The target is an FHA domain-containing protein from Nocardia.

Target sequence: MKVRFIGGESGGDGSPRLYASDRDTLVVQGWKTSSADQIEIPHRLLAFAEPGTCLHGLRDTGHGTFLLDGDPLTDPEALEIMQIPDHEAAVEISIGVEVRPDAVATGG

Starting binder: GPKTRFEIYGKNLIEIALYIFYEYRKRRIEEAKKKGKKVTYTIKIIVKPGYVILEIFEDIEDENNQ

The two are predicted to dock like this:
């Protein structure tokens, strides 16, 4: 799976980041939690989101971060590109969760 | 569905959306705390050309339960 950098803290090592995959998923890099299916991201990471980004299930911690659930990223090609530090992880999220009818693929 | 929904147009849309969320939760958390309740929030952000949709979901838990 190939990943394309969208945005993050100037691309510095060990900073939370947004990536797009080559299979219509969003790949989000953030801080590890107690669950492999969940990462923590700063609210400000959203400021890098571009048109076409849809993020749901952003659970507010009350401390300037969200908890975000997704599929743990294990793809070796993506991990080679991302070079995720040990205290961070990534989750993969399907993009097609937008419920608003706005030129989203319809019927096929 | 969401407790509330905002459509935000203009520049700095995500920063404005987050500001709206902060003000919304601040007021609601203060009111809930006075009633002995905990409130947690989940949001959805949809980014479109020229506008952002913010949806806020509220979950209220009663602290005064045995």

Nothing here has been tested at the bench: every structure and every change in binding is a model's prediction.

## Round 1

We begin with R5F, E7V, L18I and K44F in the binder, and predicted binding is weaker. Valine at 7 gives up a salt bridge to the target's R100, and isoleucine at helix position 18 keeps the target's H43 but loses its F66. F44 lies against the target's C54 and H56, as the lysine did, while position 5 has no lasting contact either way. The losses could explain the result, but we cannot separate them. The starting design remains the incumbent.

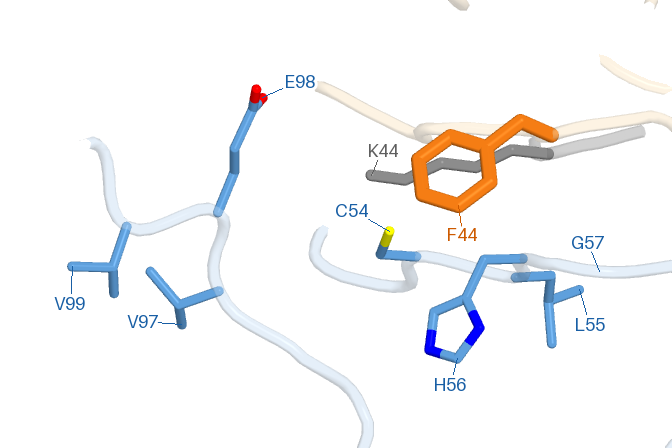
K44F beside the target's C54 and H56, with the old side chain in gray, the new one in orange and target residues in blue. Here and below, any dashes link polar atoms that lie close in one sampled model; some don't hold up in repeat predictions, and the text doesn't count them.

## Round 2

With L18Q, R25K and I43F, predicted binding is much weaker, and the incumbent stays. Q18 gains a hydrogen bond to the backbone of the target's H43, and K25 preserves the salt bridge to its D60. But both helix position 18 and strand position 43 lose the target's F66. My inference is that new polar bonds do not repay the loss of nonpolar packing around that ring.

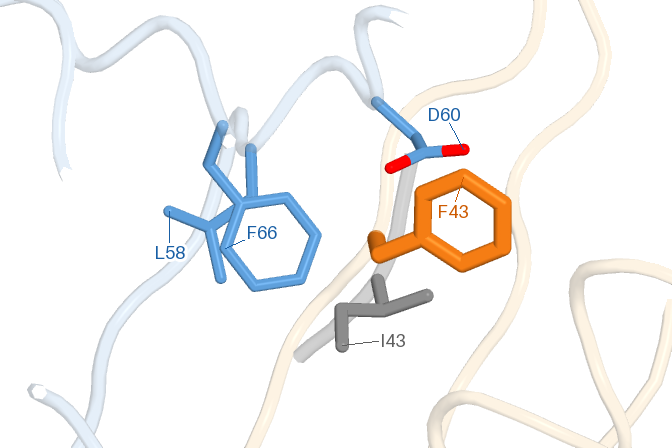
I43F with the target's L58, D60 and F66.

## Round 3

Y41F, I45L and E63I give stronger predicted binding, and this becomes the incumbent. In the binder's second strand, position 41 keeps its backbone hydrogen bond to the target's D60. Leucine at 45 keeps the backbone bond to the target's L55 and adds a nonpolar contact with its L46. Loop position 63 stays off the interface. The new contact is a plausible contributor, though no change is tested alone.

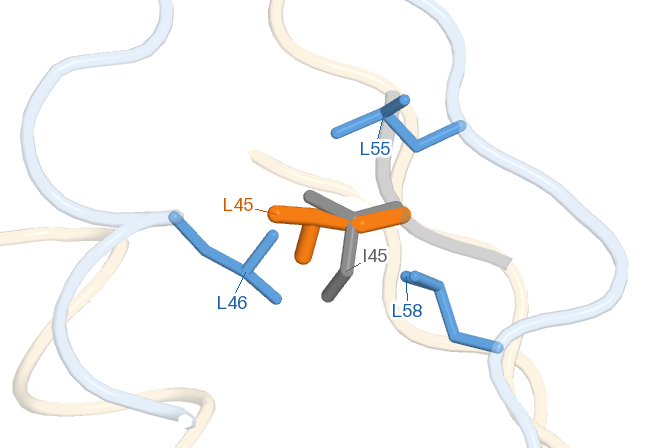
I45L among the target's L46, L55 and L58.

## Round 4

Next come F21L, R25K and L45I, and predicted binding is about the same. On the helix, the smaller L21 keeps the target's F66 but no longer reaches its D60, which K25 both leans against and pairs with by charge. Restoring isoleucine at 45 removes the contact with the target's L46, so that contact is either dispensable or offset here. We keep the incumbent.

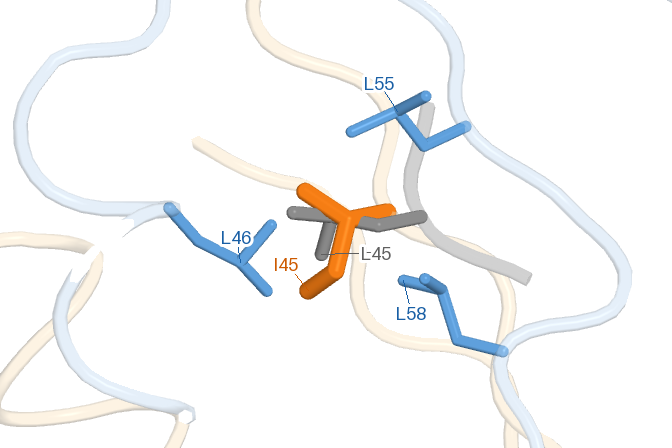
L45I among the target's L46, L55 and L58.

## Round 5

I46T on its own leaves predicted binding essentially unchanged and is not adopted. This strand residue only grazes the target's T53 and C54, before and after, which may be why a smaller, polar side chain is tolerated.

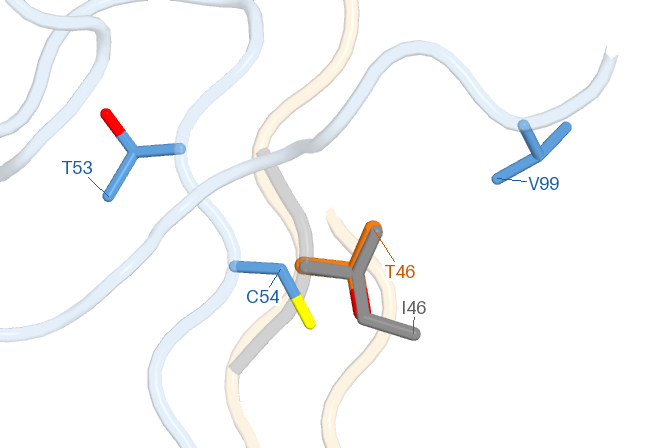
I46T near the target's T53, C54 and V99.

## Round 6

Predicted binding is far weaker with F21L, L45A and K48A, so the incumbent holds. A45 still touches the target's L46, but nearby packing loosens: the binder's L18 loses the target's F66, and its I43 loses side-chain contact with the target's L58. Position 48 is marginal either way. Since F21L was tolerated in round 4's combination, I suspect the missing bulk at 45, without being able to isolate it.

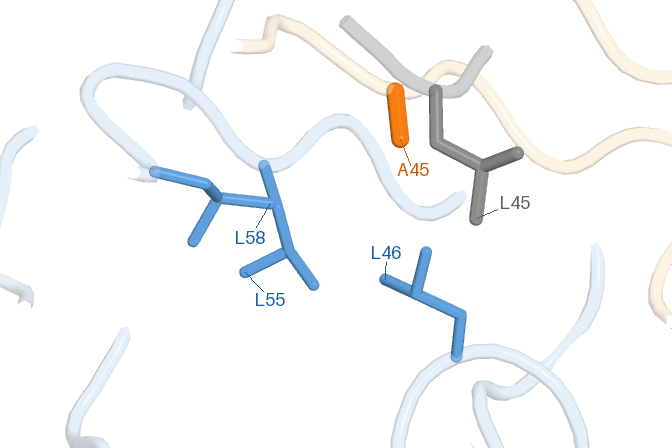
L45A with the target's L46, L55 and L58.

## Round 7

The single change I14V makes no real difference to predicted binding, and the incumbent stands. Valine on this helix loses the target's A49 but still covers its L46 and A47, apparently enough for this small nonpolar patch.

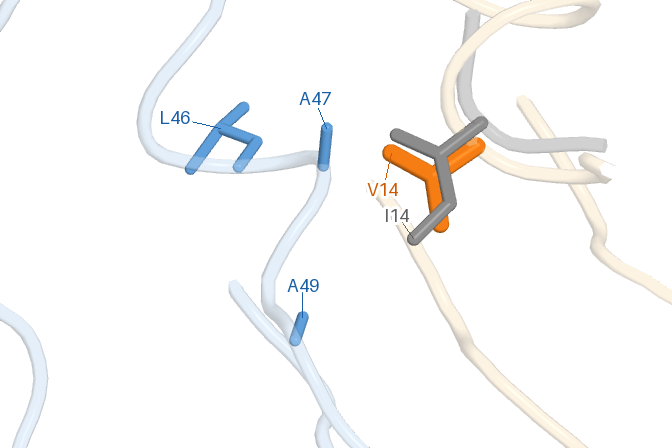
I14V beside the target's L46, A47 and A49.

## Round 8

R25Y, T42E, K44T and V47M together make predicted binding much weaker, and we discard them. Tyrosine at 25 carries no charge, so the salt bridge to the target's D60 disappears. Along the strand, E42 loses the target's R59, T44 loses its C54 while hydrogen bonding to its H56, and M47 trades side-chain contacts with its E50 and T53 for A49. The salt bridge is one suspect among several.

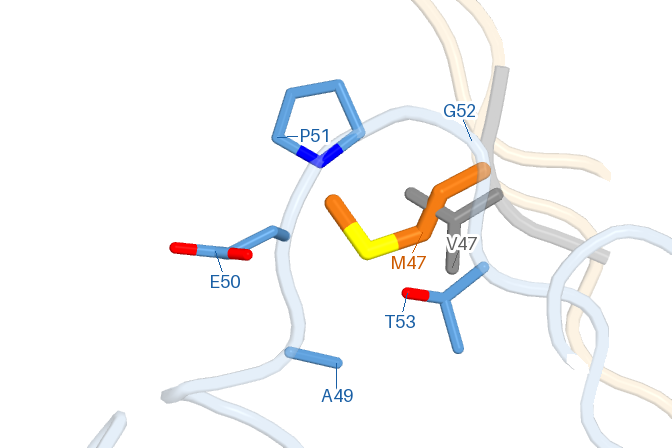
V47M along the target's A49 to T53.

## Round 9

When F41R is the only change, predicted binding is weaker, and phenylalanine stays. The backbone bond to the target's D60 survives, but arginine forms no salt bridge there, and the binder's L18 loses the target's F66. Perhaps the aromatic ring helps hold the binder's helix and strand in place.

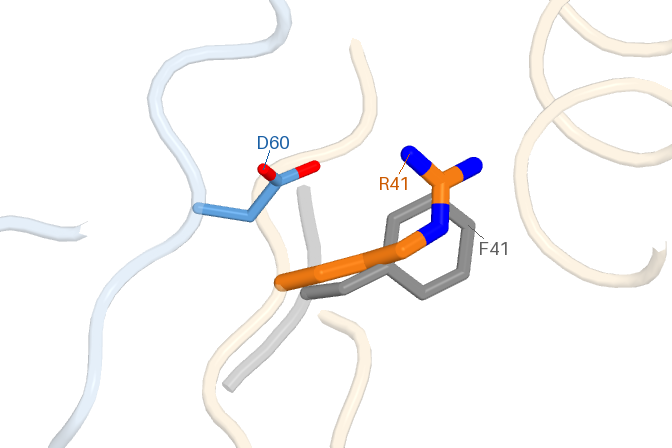
F41R beside the target's D60.

## Round 10

Now we try Y22F, R25E, I43E and K44H, and predicted binding is far weaker. Glutamates at 25 and 43 both sit near the target's negative D60, so repulsion probably replaces attraction. E43 also loses side-chain packing with the target's L58. Position 22 gives up a faint touch on the target's H43, and H44 loses its C54. None of this carries forward.

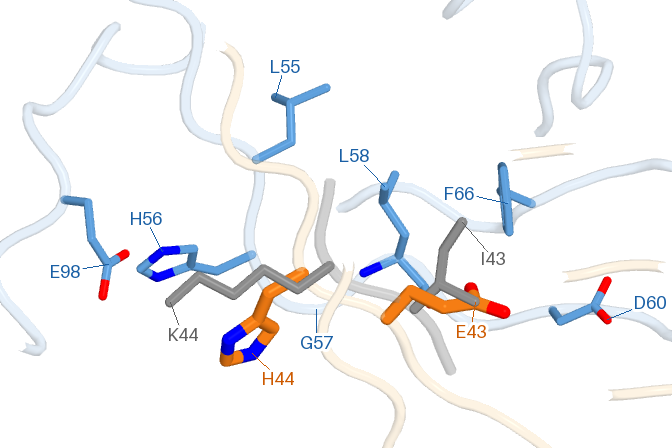
I43E and K44H with the target's H56, L58, D60 and F66.

## Round 11

For I14V, R25K, V47I and G50K, predicted binding is stronger, giving us a new incumbent. V14 again covers the target's L46 and A47, and K25 rests against its D60 while keeping the salt bridge. I47 retains its backbone bonds and the target's T53, but leaves E50 and P51. K50 makes no lasting contact, although the binder's nearby K48 gains a salt bridge to the target's E98. I14V was neutral alone, so the gain probably lies in the other changes or their combination.

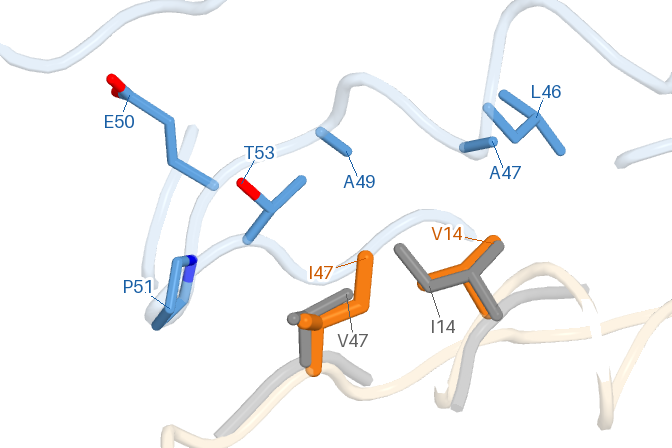
V47I and I14V with the target's L46, A47, P51 and T53.

## Round 12

I16T alone yields stronger predicted binding and joins the incumbent. Neither side chain at this helix position has a steady contact with the target. Elsewhere, the binder's R5 and K48 actually lose packing against the target's P101 and E98, respectively. The contacts do not explain this gain.

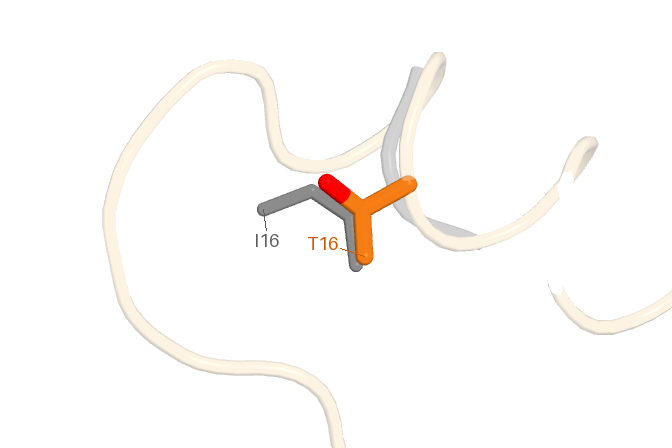
I16T, with no target residue close enough to draw.

## Round 13

With K3M, predicted binding holds about level, and we leave the lysine in place. Position 3, in the first strand, is off the interface with either residue.

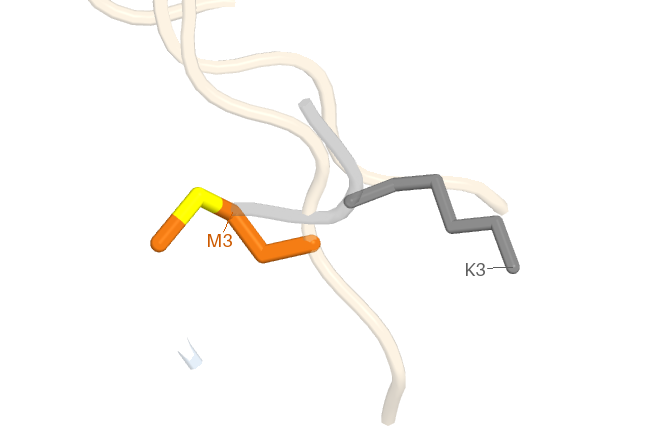
K3M, with no target residue close enough to draw.

## Round 14

The changes are F21R, K44L, K48V and E55P, and predicted binding is much weaker. The model cannot place this variant reliably, so we can only discuss what is removed. The binder's F21 lay against the target's D60 and F66, and its K44 touched H56 and now formed the salt bridge to E98. Proline at 55 could also disrupt the binder's third strand, since it lacks a backbone NH. The incumbent stays.

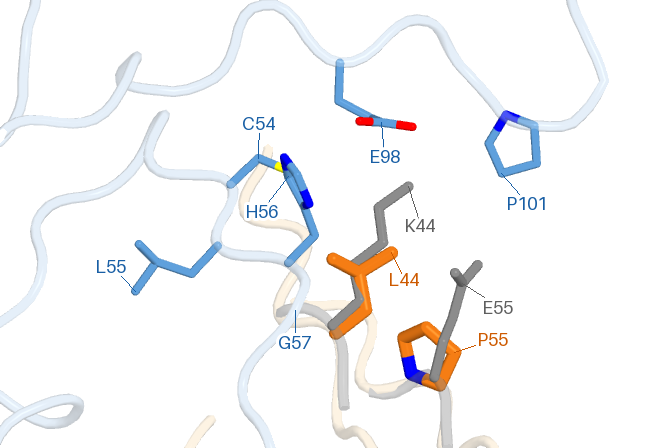
K44L and E55P, with the variant laid onto the earlier design's pose, near the target's H56, E98 and P101.

## Round 15

Predicted binding is much the same after E61V, which is not kept. Neither glutamate nor valine at this third-strand position engages the target.

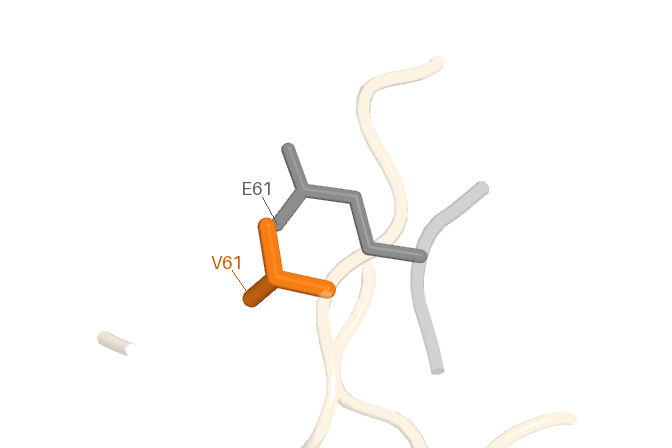
E61V, with no target residue close enough to draw.

## Round 16

F41W, I46G and E55I make predicted binding far weaker, and we set them aside. The binder adopts a different pose, with none of these residues in steady contact and the backbone bond from 41 to the target's D60 gone. Bulky tryptophan or flexible glycine could unsettle the strand that pairs with the target, but we cannot tell which change matters.

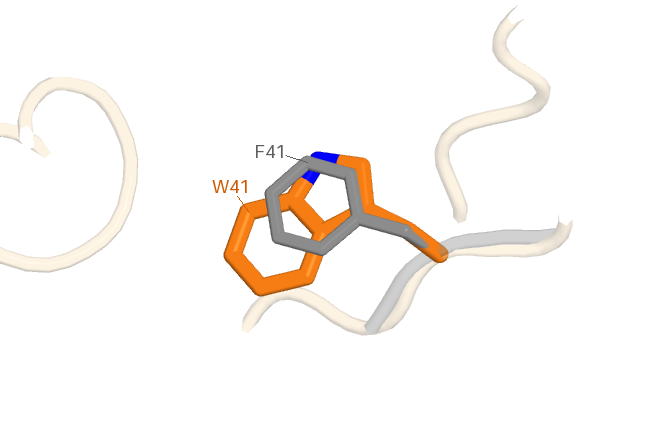
F41W, with the old binder laid onto the new pose and no target residue close enough to draw.

## Round 17

With I47Q, K48R and P49Q, predicted binding is weaker, so the incumbent remains. Q47 keeps the strand's backbone bonds, hydrogen bonds to the backbone of the target's A49 and touches its P51, but loses side-chain packing on T53. R48 is peripheral, and Q49 meets the target's P51 as proline did. Losing a branched nonpolar residue or a rigid proline may outweigh the added bond.

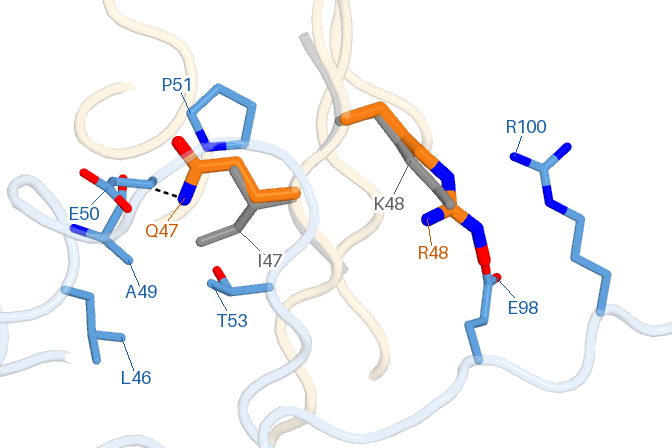
I47Q and K48R near the target's A49, P51, T53 and E98.

## Round 18

Taken alone, I47E gives weaker predicted binding, and isoleucine stays. The backbone bonds persist, but the side chain leaves the target's T53 for its P51 and the like-charged E50. The binder's E15 and P49 also lose the target's A47 and P51, respectively. This suggests that a branched nonpolar residue seats this end of the strand better.

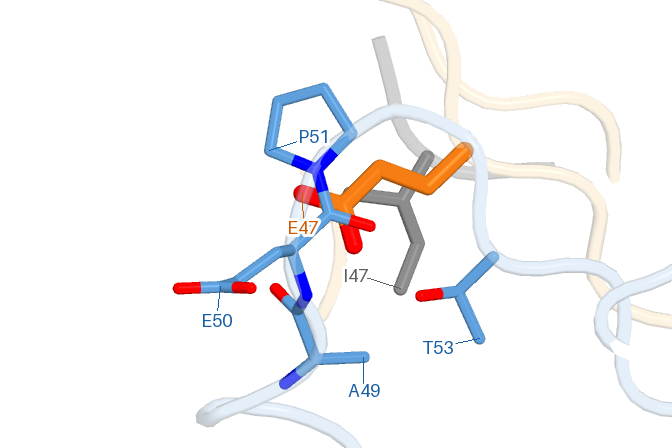
I47E with the target's E50, P51 and T53.

## Round 19

Y51K leaves predicted binding about where it was and is not adopted. This third-strand position has no lasting target contact as either tyrosine or lysine.

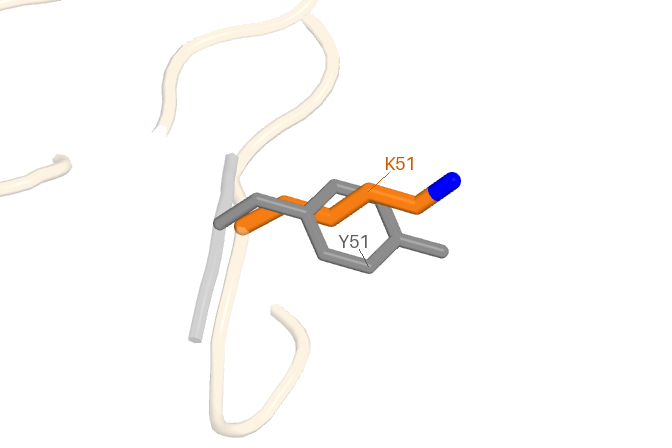
Y51K, with no target residue close enough to draw.

## What this target wants

The best design is the incumbent from round 12, with predicted binding far stronger than at the start. It carries I14V, I16T, R25K, Y41F, I45L, V47I, G50K and E63I.

Final binder: GPKTRFEIYGKNLVETALYIFYEYKKRRIEEAKKKGKKVTFTIKLIIKPKYVILEIFEDIEDINNQ

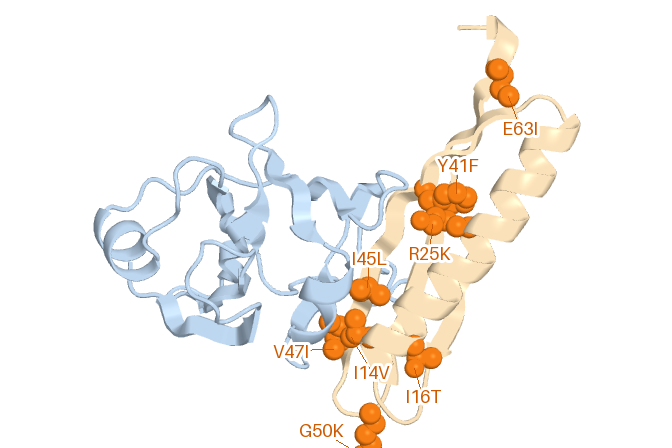
The final complex, with the target in pale blue, the binder in pale orange and side chains that differ from the start as orange spheres.

The predictions favor a binder strand, positions 41 to 47, that pairs its backbone with the target between G52 and D60. Along it, they favor phenylalanine at 41, isoleucine at 43 against the target's L58 and F66, leucine or isoleucine at 45, and a branched nonpolar residue at 47 against its T53. Lysine at 44 can reach the target's E98.

On the binder's helix, they favor valine or isoleucine at 14 over the target's L46 and A47, leucine at 18 and a large nonpolar residue at 21 against its F66, and lysine or arginine at 25 for its D60. Threonine at 16 helps for reasons the contacts do not show.

Avoid arginine at 41 and glutamate at 47, each of which weakens predicted binding alone. On the less certain evidence of combined changes, also avoid negative charge near the target's D60, lost packing around its F66, alanine at binder position 45, and glycine or proline within the binder's strands.